# A minibinder for the ligand-binding domain of EphA1

This site on mouse ephrin type-A receptor 1 poses a mixed chemical problem: exposed backbone, polar side chains and hydrophobic groups lie close together. A partner, here a 63-residue minibinder, must cover nonpolar surface while replacing the hydrogen bonds that water would otherwise supply. All structures and binding effects are computed, not measured.

Target sequence: EVTLMDTSTAQGELGWLLDPPETGWSEVQQMLNGTPLYMYQDCPIQEGGDTDHWLRSNWIYRGEEASRIYVELQFTVRDCKSFPGGAGPLGCKETFNLFYMESDQDVGIQLRRPLFQKVTTVAADQSFTIRDLASGSVKLNVERCSLGHLTRRGLYLAFHNPGSCVALVSVRVFYQRCAETVH

Starting binder: PETLEYLEKLTPEEVPQKYGVMFEIYASAKSQPERSFIVKKGGKRYLFEIDKNFDVDVYEIRN

Modelled complex:
């Protein structure tokens, strides 16, 4: 596997684009085994309905050698029933959406939502409660998917949160030279 | 140099209500979980410190 981007090895703040910039996704720094981990979290439970929170990566250079691109996500999602009252907040979800856009160049601070294509709806195999967090029983969900064969020099990823309480712990983009046609 | 301004103390439940984040201990509570997080929100940086009762002290990090 040849890694194009991996947030878990970042040497500083990720600086991804947030929309909205103040009330949506947030960058969180946490030490893990002596190494700083930079991630994004979004837990909009007080908004009382569906949300439209977007997170866009920096431009990821693909070059011309890599055709089939894969994305691997590690994440946690809080159980909607774990909030006060036991029924979950209005509009609480346990999924989020992955999108991508190809681009031959870095478009800077322009989000360009209409150009993004949906890859998949991401769902947890297991969600967690606050009691699970305190006891250390939270398990990290892993999602791996293919973006297919790309042709432009680079790409952006985007994450759309419609109302989940989510921590996007790591994002890895990669390709394989020896196994590109395996299905 | 950076300074800290104390803002408030929150229960674990109040953190997502007021700041839209969760405090997640990625490894395990049994393995000496991280007691602090830095959250970047709205152009500001916040330090969250978790005590033994899982209550959270919130500070603003100021330049």
């Amino acid at each position: 596997e040849v890694t194009l981007m991996d947030t878990s090895t970042a040497q500083g703040e990720l600086g991804w684009l947030l929309d909205p910039p103040e009330t949506g996704w947030s960058e969180v720094q946490q030490m893990l085994n002596g190494t700083p981990l930079y991630m994004y979290q979004d837990c909009p439970i007080q908004e009382g309905g569906d949300t439209d929170h977007w997170l866009r990566s920096n431009w990821i250079y693909r070059g011309e050698e890599a055709s089939r691109i894969y994305v691997e996500l590690q994440f946690t999602v809080r159980d909607c029933k774990s909030f006060p009252g036991g029924a979950g907040p209005l509009g609480c979800k346990e999924t989020f959406n992955l999108f991508y856009m190809e681009s031959d160049q870095d478009v800077g601070i322009q989000l360009r939502r209409p150009l993004f294509q949906k890859v998949t709806t991401v769902a947890a195999d297991q969600s967690f409660t606050i009691r699970d967090l305190a006891s250390g029983s939270v398990k990290l969900n892993v999602e791996r998917c293919s973006l297919g064969h790309l042709t432009r020099r680079g790409l952006y990823l985007a994450f759309h949160n419609p109302g989940s309480c989510v921590a996007l712990v790591s994002v890895r983009v990669f390709y394989q030279r020896c196994a590109e046609t395996v299905h | 140099p950076e300074t800290l301004e104390y803002l408030e103390k929150l229960t674990p439940e109040e953190v997502p209500q007021k700041y839209g984040v969760m405090f997640e201990i990625y490894a395990s509570a049994k393995s000496q979980p991280e007691r602090s997080f830095i959250v970047k929100k709205g152009g500001k940086r916040y330090l969250f410190e978790i005590d033994k009762n899982f209550d959270v002290d919130v500070y603003e990090i100021r330049n």

Each round modifies the best design so far and is compared with it. Substitutions are carried forward only when the variant ranks better.

## 1. M22N, E24S, A27L

Binder loop residue M22 packs against target F128, C165, V166 and A167. In helix 2, E24 hydrogen-bonds to target Q30 and T76, and A27 grazes target L32. The combination is predicted to be neutral. In a shifted pose, N22 bonds to the target C165 backbone, S24 retains the bond to target T76, and L27 meets target L133 and V138. Losses elsewhere may offset these gains.

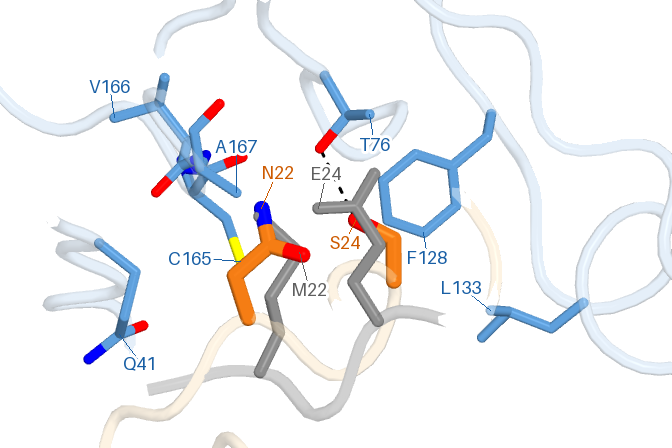
M22N and E24S near target Q41, T76 and C165, with old side chains gray, new ones orange and target residues blue. The close-ups each come from a single predicted structure, whose polar contacts are dashed; the text goes by what most predictions agree on, which may be fewer bonds.

## 2. P16M, F37N

P16, in binder helix 1, rests on target C43 and I45, and F37, in strand 2, on target V28 and Q30. The variant ranks worse. M16 turns to target R78, F128 and L133, while N37 keeps the old neighbors but probably covers them less well than a ring.

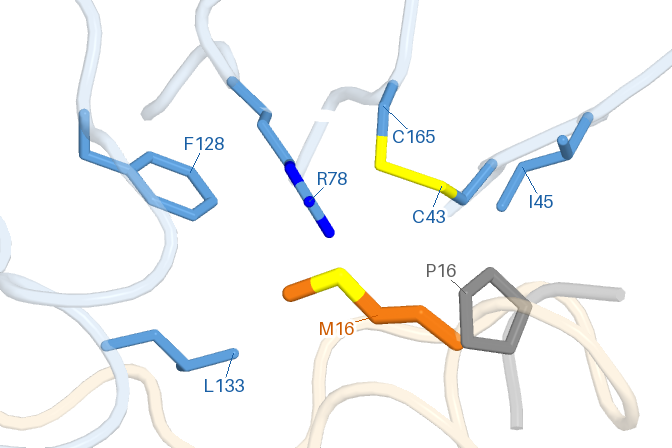
P16M among target C43, I45, R78 and F128.

## 3. E13M, Q17Y, Y26K

Binder E13 and Q17, in helix 1, touch target P84 and Q46 respectively; Y26, in helix 2, lies against target L32, L140 and V169. The substitutions are predicted to be strongly deleterious. No reliable pose emerges. Placing charge in a hydrophobic patch is one plausible cause.

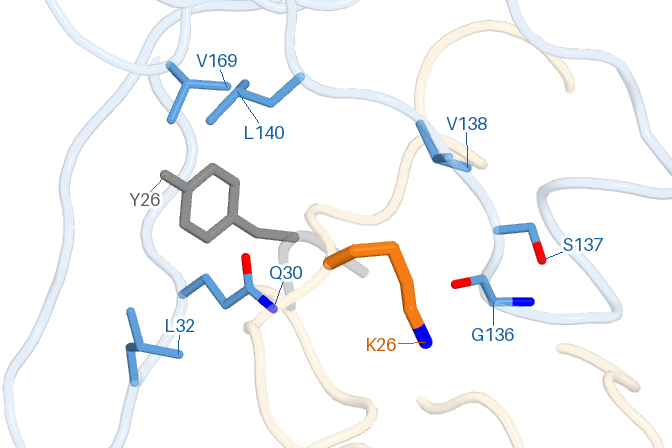
Y26K near target L32, L140 and V169.

## 4. G20W, I25K, G42N

Binder loop residue G20 pairs its backbone with that of target C43, helical I25 contacts target L133, and loop residue G42 skims target P21 and E22. This is a far poorer predicted binder. Its placement is uncertain; lost glycine flexibility or a buried lysine could contribute.

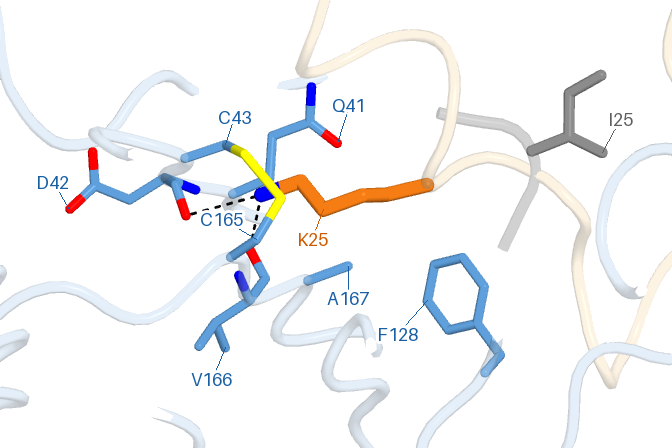
I25K near target Q41, C43 and F128, with the old binder laid onto the new pose.

## 5. E13D, S28H

Binder E13 touches target P84, while S28, in helix 2, has no lasting partner. The ranking hardly moves. D13 gains a salt bridge with target R78, and H28 only brushes the target. The ion pair may merely repay the cost of shedding water.

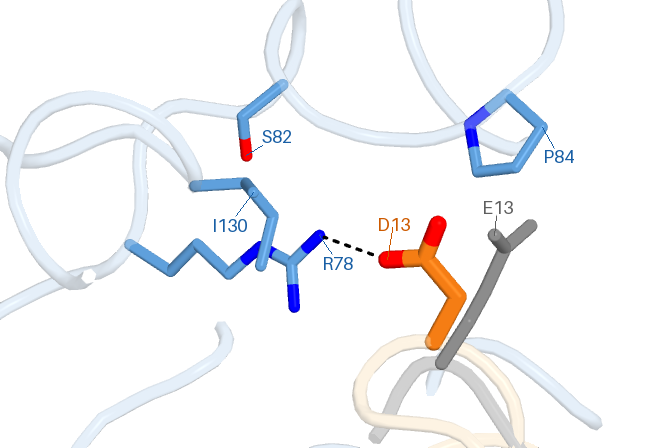
Binder E13D beside target R78 and P84.

## 6. P16F, G20S, M22A

Binder P16 and G20 engage target C43, and M22 anchors to target Q41 through its backbone. The changes are predicted to diminish binding. The binder shifts: F16 makes only glancing contacts, S20 meets target F128, and A22 bonds to target Q30 instead. The loop appears to lose its register.

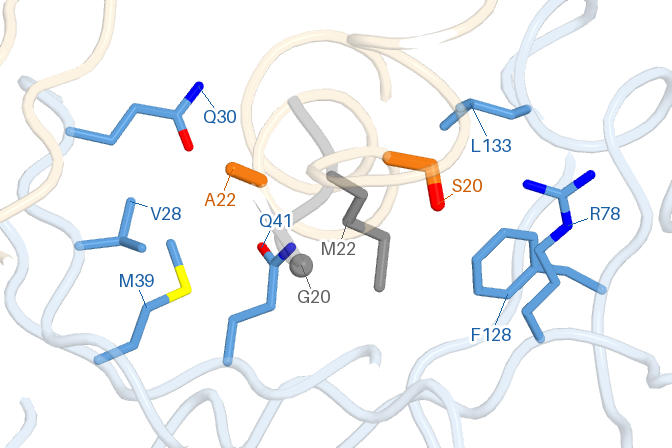
M22A and G20S near target Q30, Q41 and F128, with the old binder laid onto the new pose.

## 7. G20F, E24T, A27N

Binder G20 bonds to target C43, E24 bonds to target Q30 and T76, and A27 lies near target L32. The variant scores far below the start. All three new side chains make marginal contact, and the displaced binder loses the bond from M22 to target Q41, suggesting a dislodged loop.

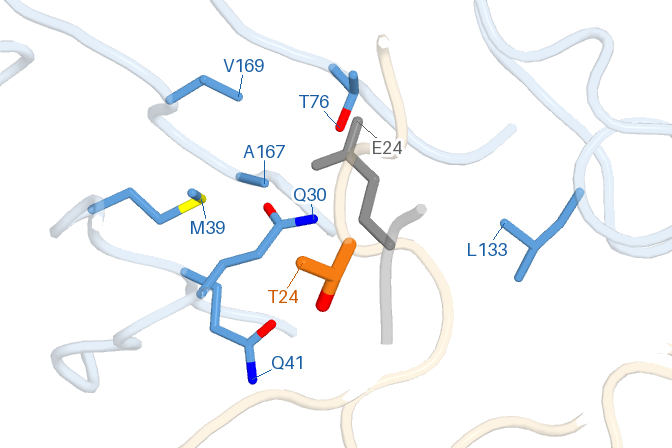
E24T near target Q30, M39, Q41 and T76.

## 8. Y26K, I38Q, K41Y

Binder Y26 covers target L32, L140 and V169. In strand 2, I38 pairs its backbone with target Q29, and K41 bonds to target S26. The result ranks far worse, with no dependable pose. Both variants containing Y26K fare badly, though neither isolates it.

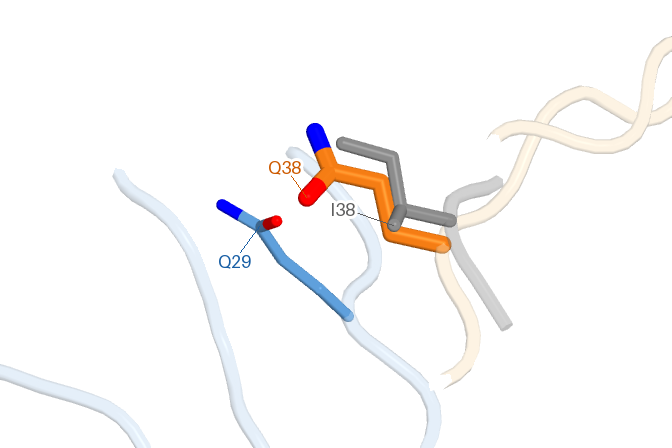
I38Q beside target Q29.

## 9. M22D, E34D

Binder M22 sits against target F128 and C165 through A167; loop residue E34 lies on target M31. The pair is predicted to boost binding and is carried forward. D22 keeps its backbone bond to target Q41, and both D22 and binder E24 form salt bridges with target R78. Since D34 loosens its contact, charge pairing seems the likelier source of the gain.

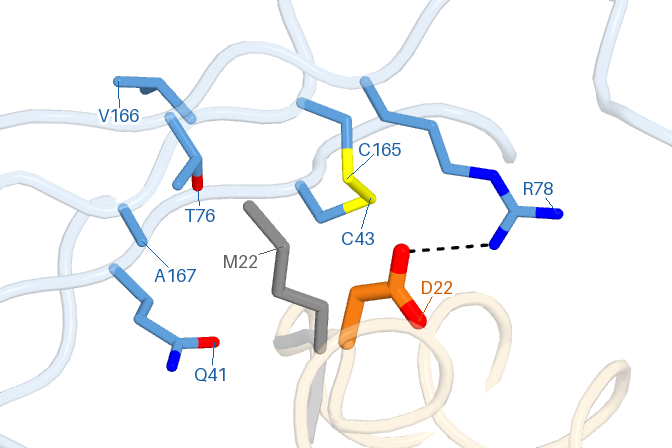
M22D among target Q41, C43, R78 and C165.

## 10. V21E, D22S, R35G

In the binder's loops, V21 lightly touches target S26, V28, Q41 and C43, D22 pairs with target R78, and R35 lacks a stable partner. The variant scores below the best design so far. As the pose shifts, E21 bonds to target S26 and Q41, and S22 to target R78. These bonds apparently cannot replace the lost salt bridges.

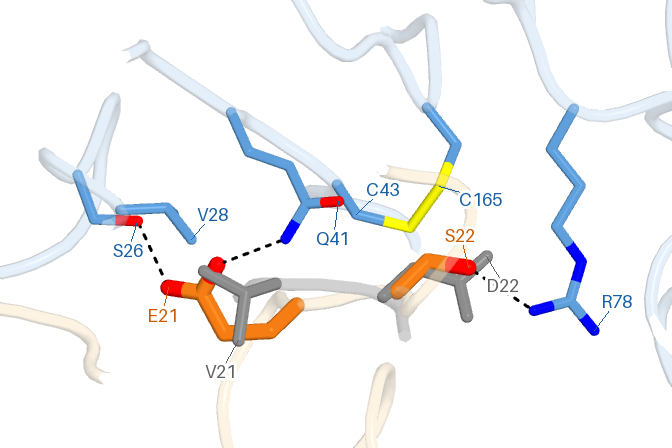
D22S and V21E near target S26, Q41 and R78.

## 11. P16F, F23Y, N63R

Binder P16 contacts target C43 and I45, F23 in helix 2 grazes target V28 and Q41, and terminal N63 is unengaged. Predicted binding diminishes sharply. F16 reaches target I45, R78 and F83, while Y23 and R63 add little. Binder D22 loses its salt bridge, perhaps because the new ring at 16 disturbs the arginine.

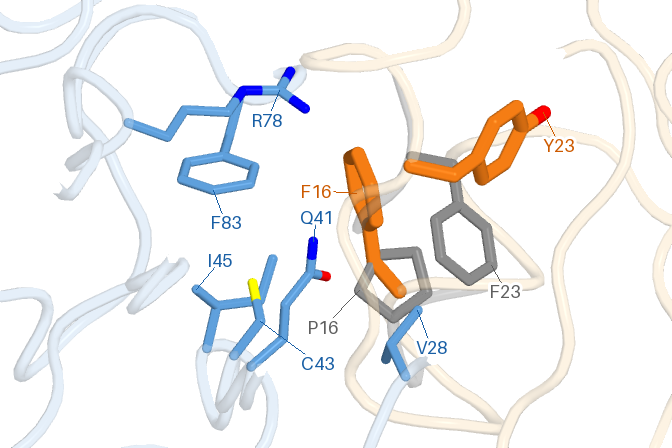
P16F and F23Y near target Q41, I45, R78 and F83.

## 12. D22N, F23P, D34E

Binder D22 holds target R78, while F23 only skims target V28 and Q41, and D34 target M31. The set is predicted to be beneficial and becomes the best design so far. In a new pose, N22 bonds to the target V166 backbone, P23 lies against target R78, and E34 regains target M31. An amide can donate hydrogen bonds that a carboxylate cannot, and proline may stabilize the start of helix 2, but their effects are not separated.

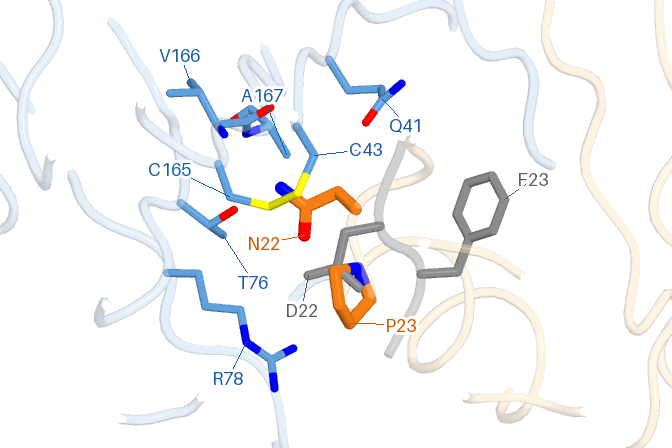
D22N and F23P near target Q41, R78 and V166.

## 13. G20H, E24S, A27L

The binder's G20 backbone now bonds to target Q41. E24 is only loosely against target T76, R78 and V138, as is A27 against target S137. This is a better predicted binder, and all three substitutions are kept. H20 adds contact with target I45, S24 bonds to target T76, and L27 nestles among target F128, L133, G136 and V138. Leucine probably buries nonpolar surface beyond alanine's reach. E24S and A27L also appear in neutral round 1, so any benefit may depend on binder H20 or P23.

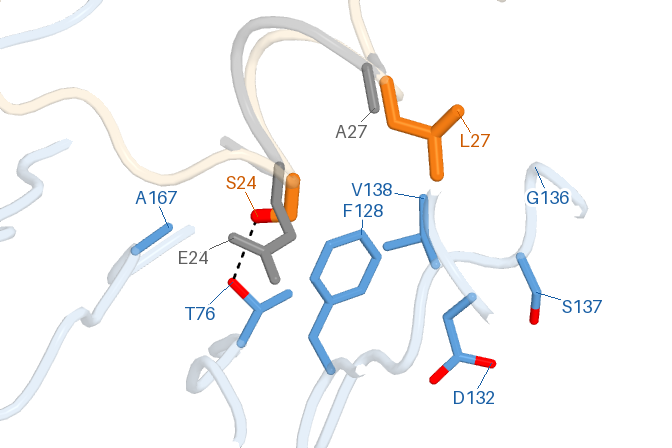
E24S and A27L among target T76, F128, G136 and V138.

## 14. Q17K, N22A, E34S

Binder Q17 brushes target I45, N22 bonds to target Q41 and the C165 backbone, and E34 covers target M31. The predicted effect is neutral. K17 meets target Q46, S34 largely lets go, and A22 retains the backbone bond to target Q41. That bond may matter more than the amide, unless K17 compensates.

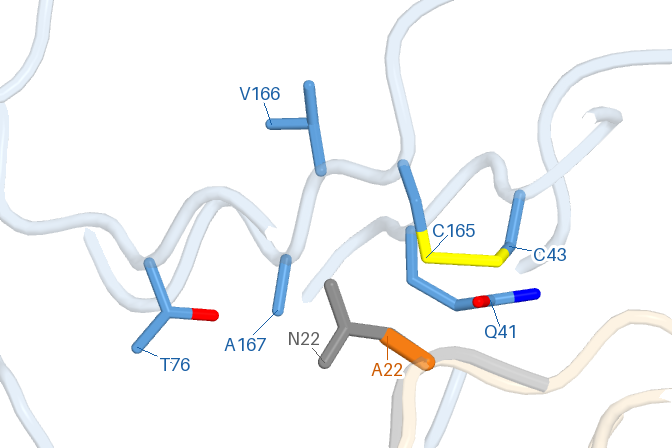
N22A near target Q41, C165 and V166.

## 15. P16F, L27A, Q32E

Binder P16 now lacks a steady partner, L27 occupies the patch around target F128, and loop residue Q32 engages target M31, L32 and N33. The variant ranks about level. E32 preserves those contacts, while F16 just reaches target I45, and A27 target L133. Leucine's packing thus seems dispensable in this combination.

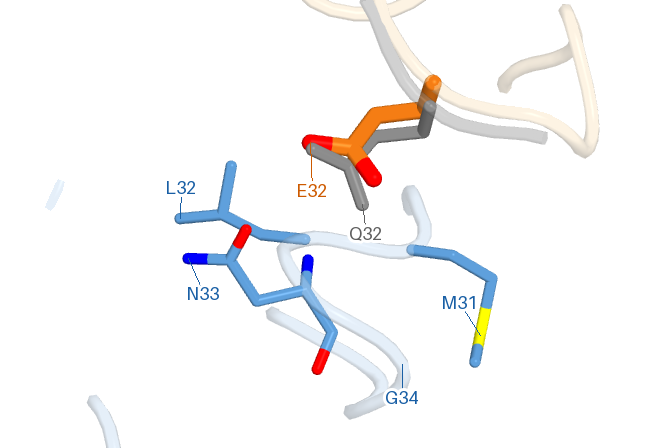
Q32E beside target M31, L32 and N33.

## 16. E49L, N63Q

Neither binder E49, in strand 3, nor terminal N63 holds a lasting target contact. The pair is predicted to be deleterious. The replacements are equally unengaged, and although contacts change elsewhere, they offer no clear explanation.

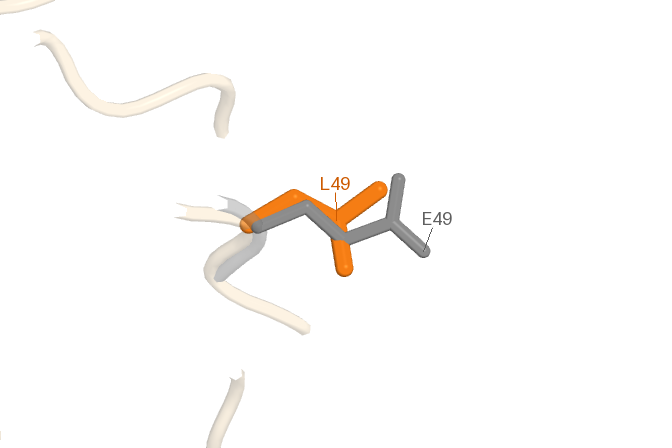
E49L, with no target residue close enough to draw.

## 17. Q17M, F37N, G42R

These binder residues make only light contacts: Q17 with target I45, F37 with target V28 through Q30, and G42 with target P21 and E22. The variant scores far below the best design so far. Yet M17 meets target I45 and Q46, N37 bonds to target Q30, and R42 forms a salt bridge with target E22. Strain around strand 2, or contacts lost by binder Q32 and E34, may outweigh these additions.

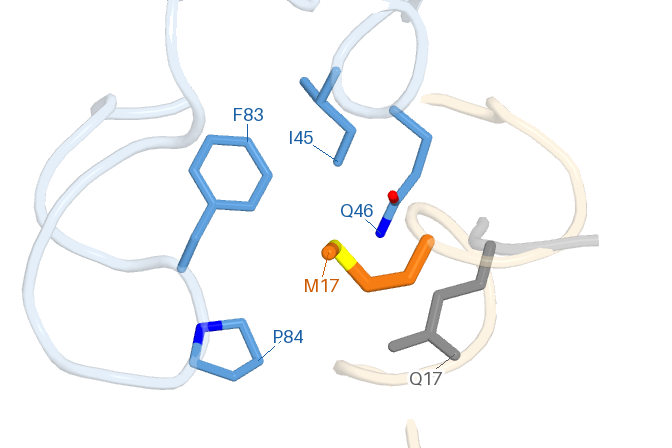
Q17M near target I45 and Q46.

## 18. N22Y, L27S

Binder N22 fits against target C165 through A167, and L27 against target F128, L133, G136 and V138. The pair ranks far worse. Y22 makes extensive contacts, bonding to target T76, V77 and R78, and S27 bonds to the target L133 backbone. However, binder S24 loses target T76 and F128, suggesting that tyrosine crowds out its neighbor.

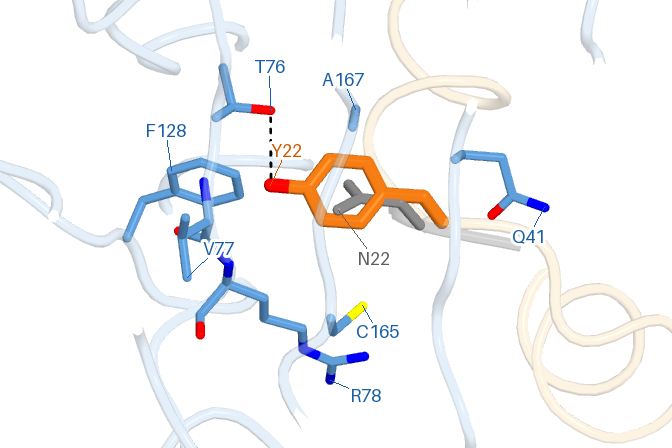
N22Y among target T76, V77, R78 and F128.

## The final design

The overall best comes from round 13 and ranks far better than the start. It carries G20H, M22N, F23P, E24S and A27L.

Final binder: PETLEYLEKLTPEEVPQKYHVNPSIYLSAKSQPERSFIVKKGGKRYLFEIDKNFDVDVYEIRN

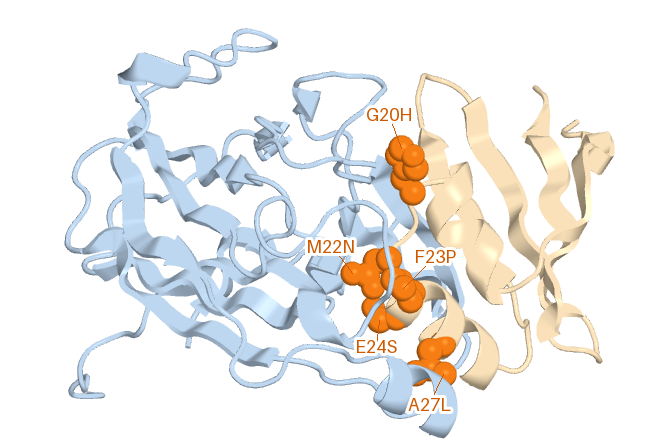
The final complex, with the target pale blue, the binder pale orange and side chains that differ from the start as orange spheres.

## What this target wants

The predictions favor an interface centered on binder positions 20 to 28. The backbones at 20 and 22 bond to target Q41, with histidine fitting at 20 and a compact residue at 22, such as asparagine or, in one combination, alanine. Helix 2 favors proline at 23, serine at 24 facing target T76, and nonpolar side chains at 25 and 27. These preferences come from combined substitutions.

Further along, binder Q32 and E34 cover target M31, while I38 and K40 pair their backbones with target Q29 and E27. K40 also supplies a positive charge for target E13.

The predictions disfavor combinations with phenylalanine or tryptophan at binder position 20, tyrosine at 22, lysine at 25 or 26, or asparagine at 37. Added contacts appear to help little when they displace existing ones.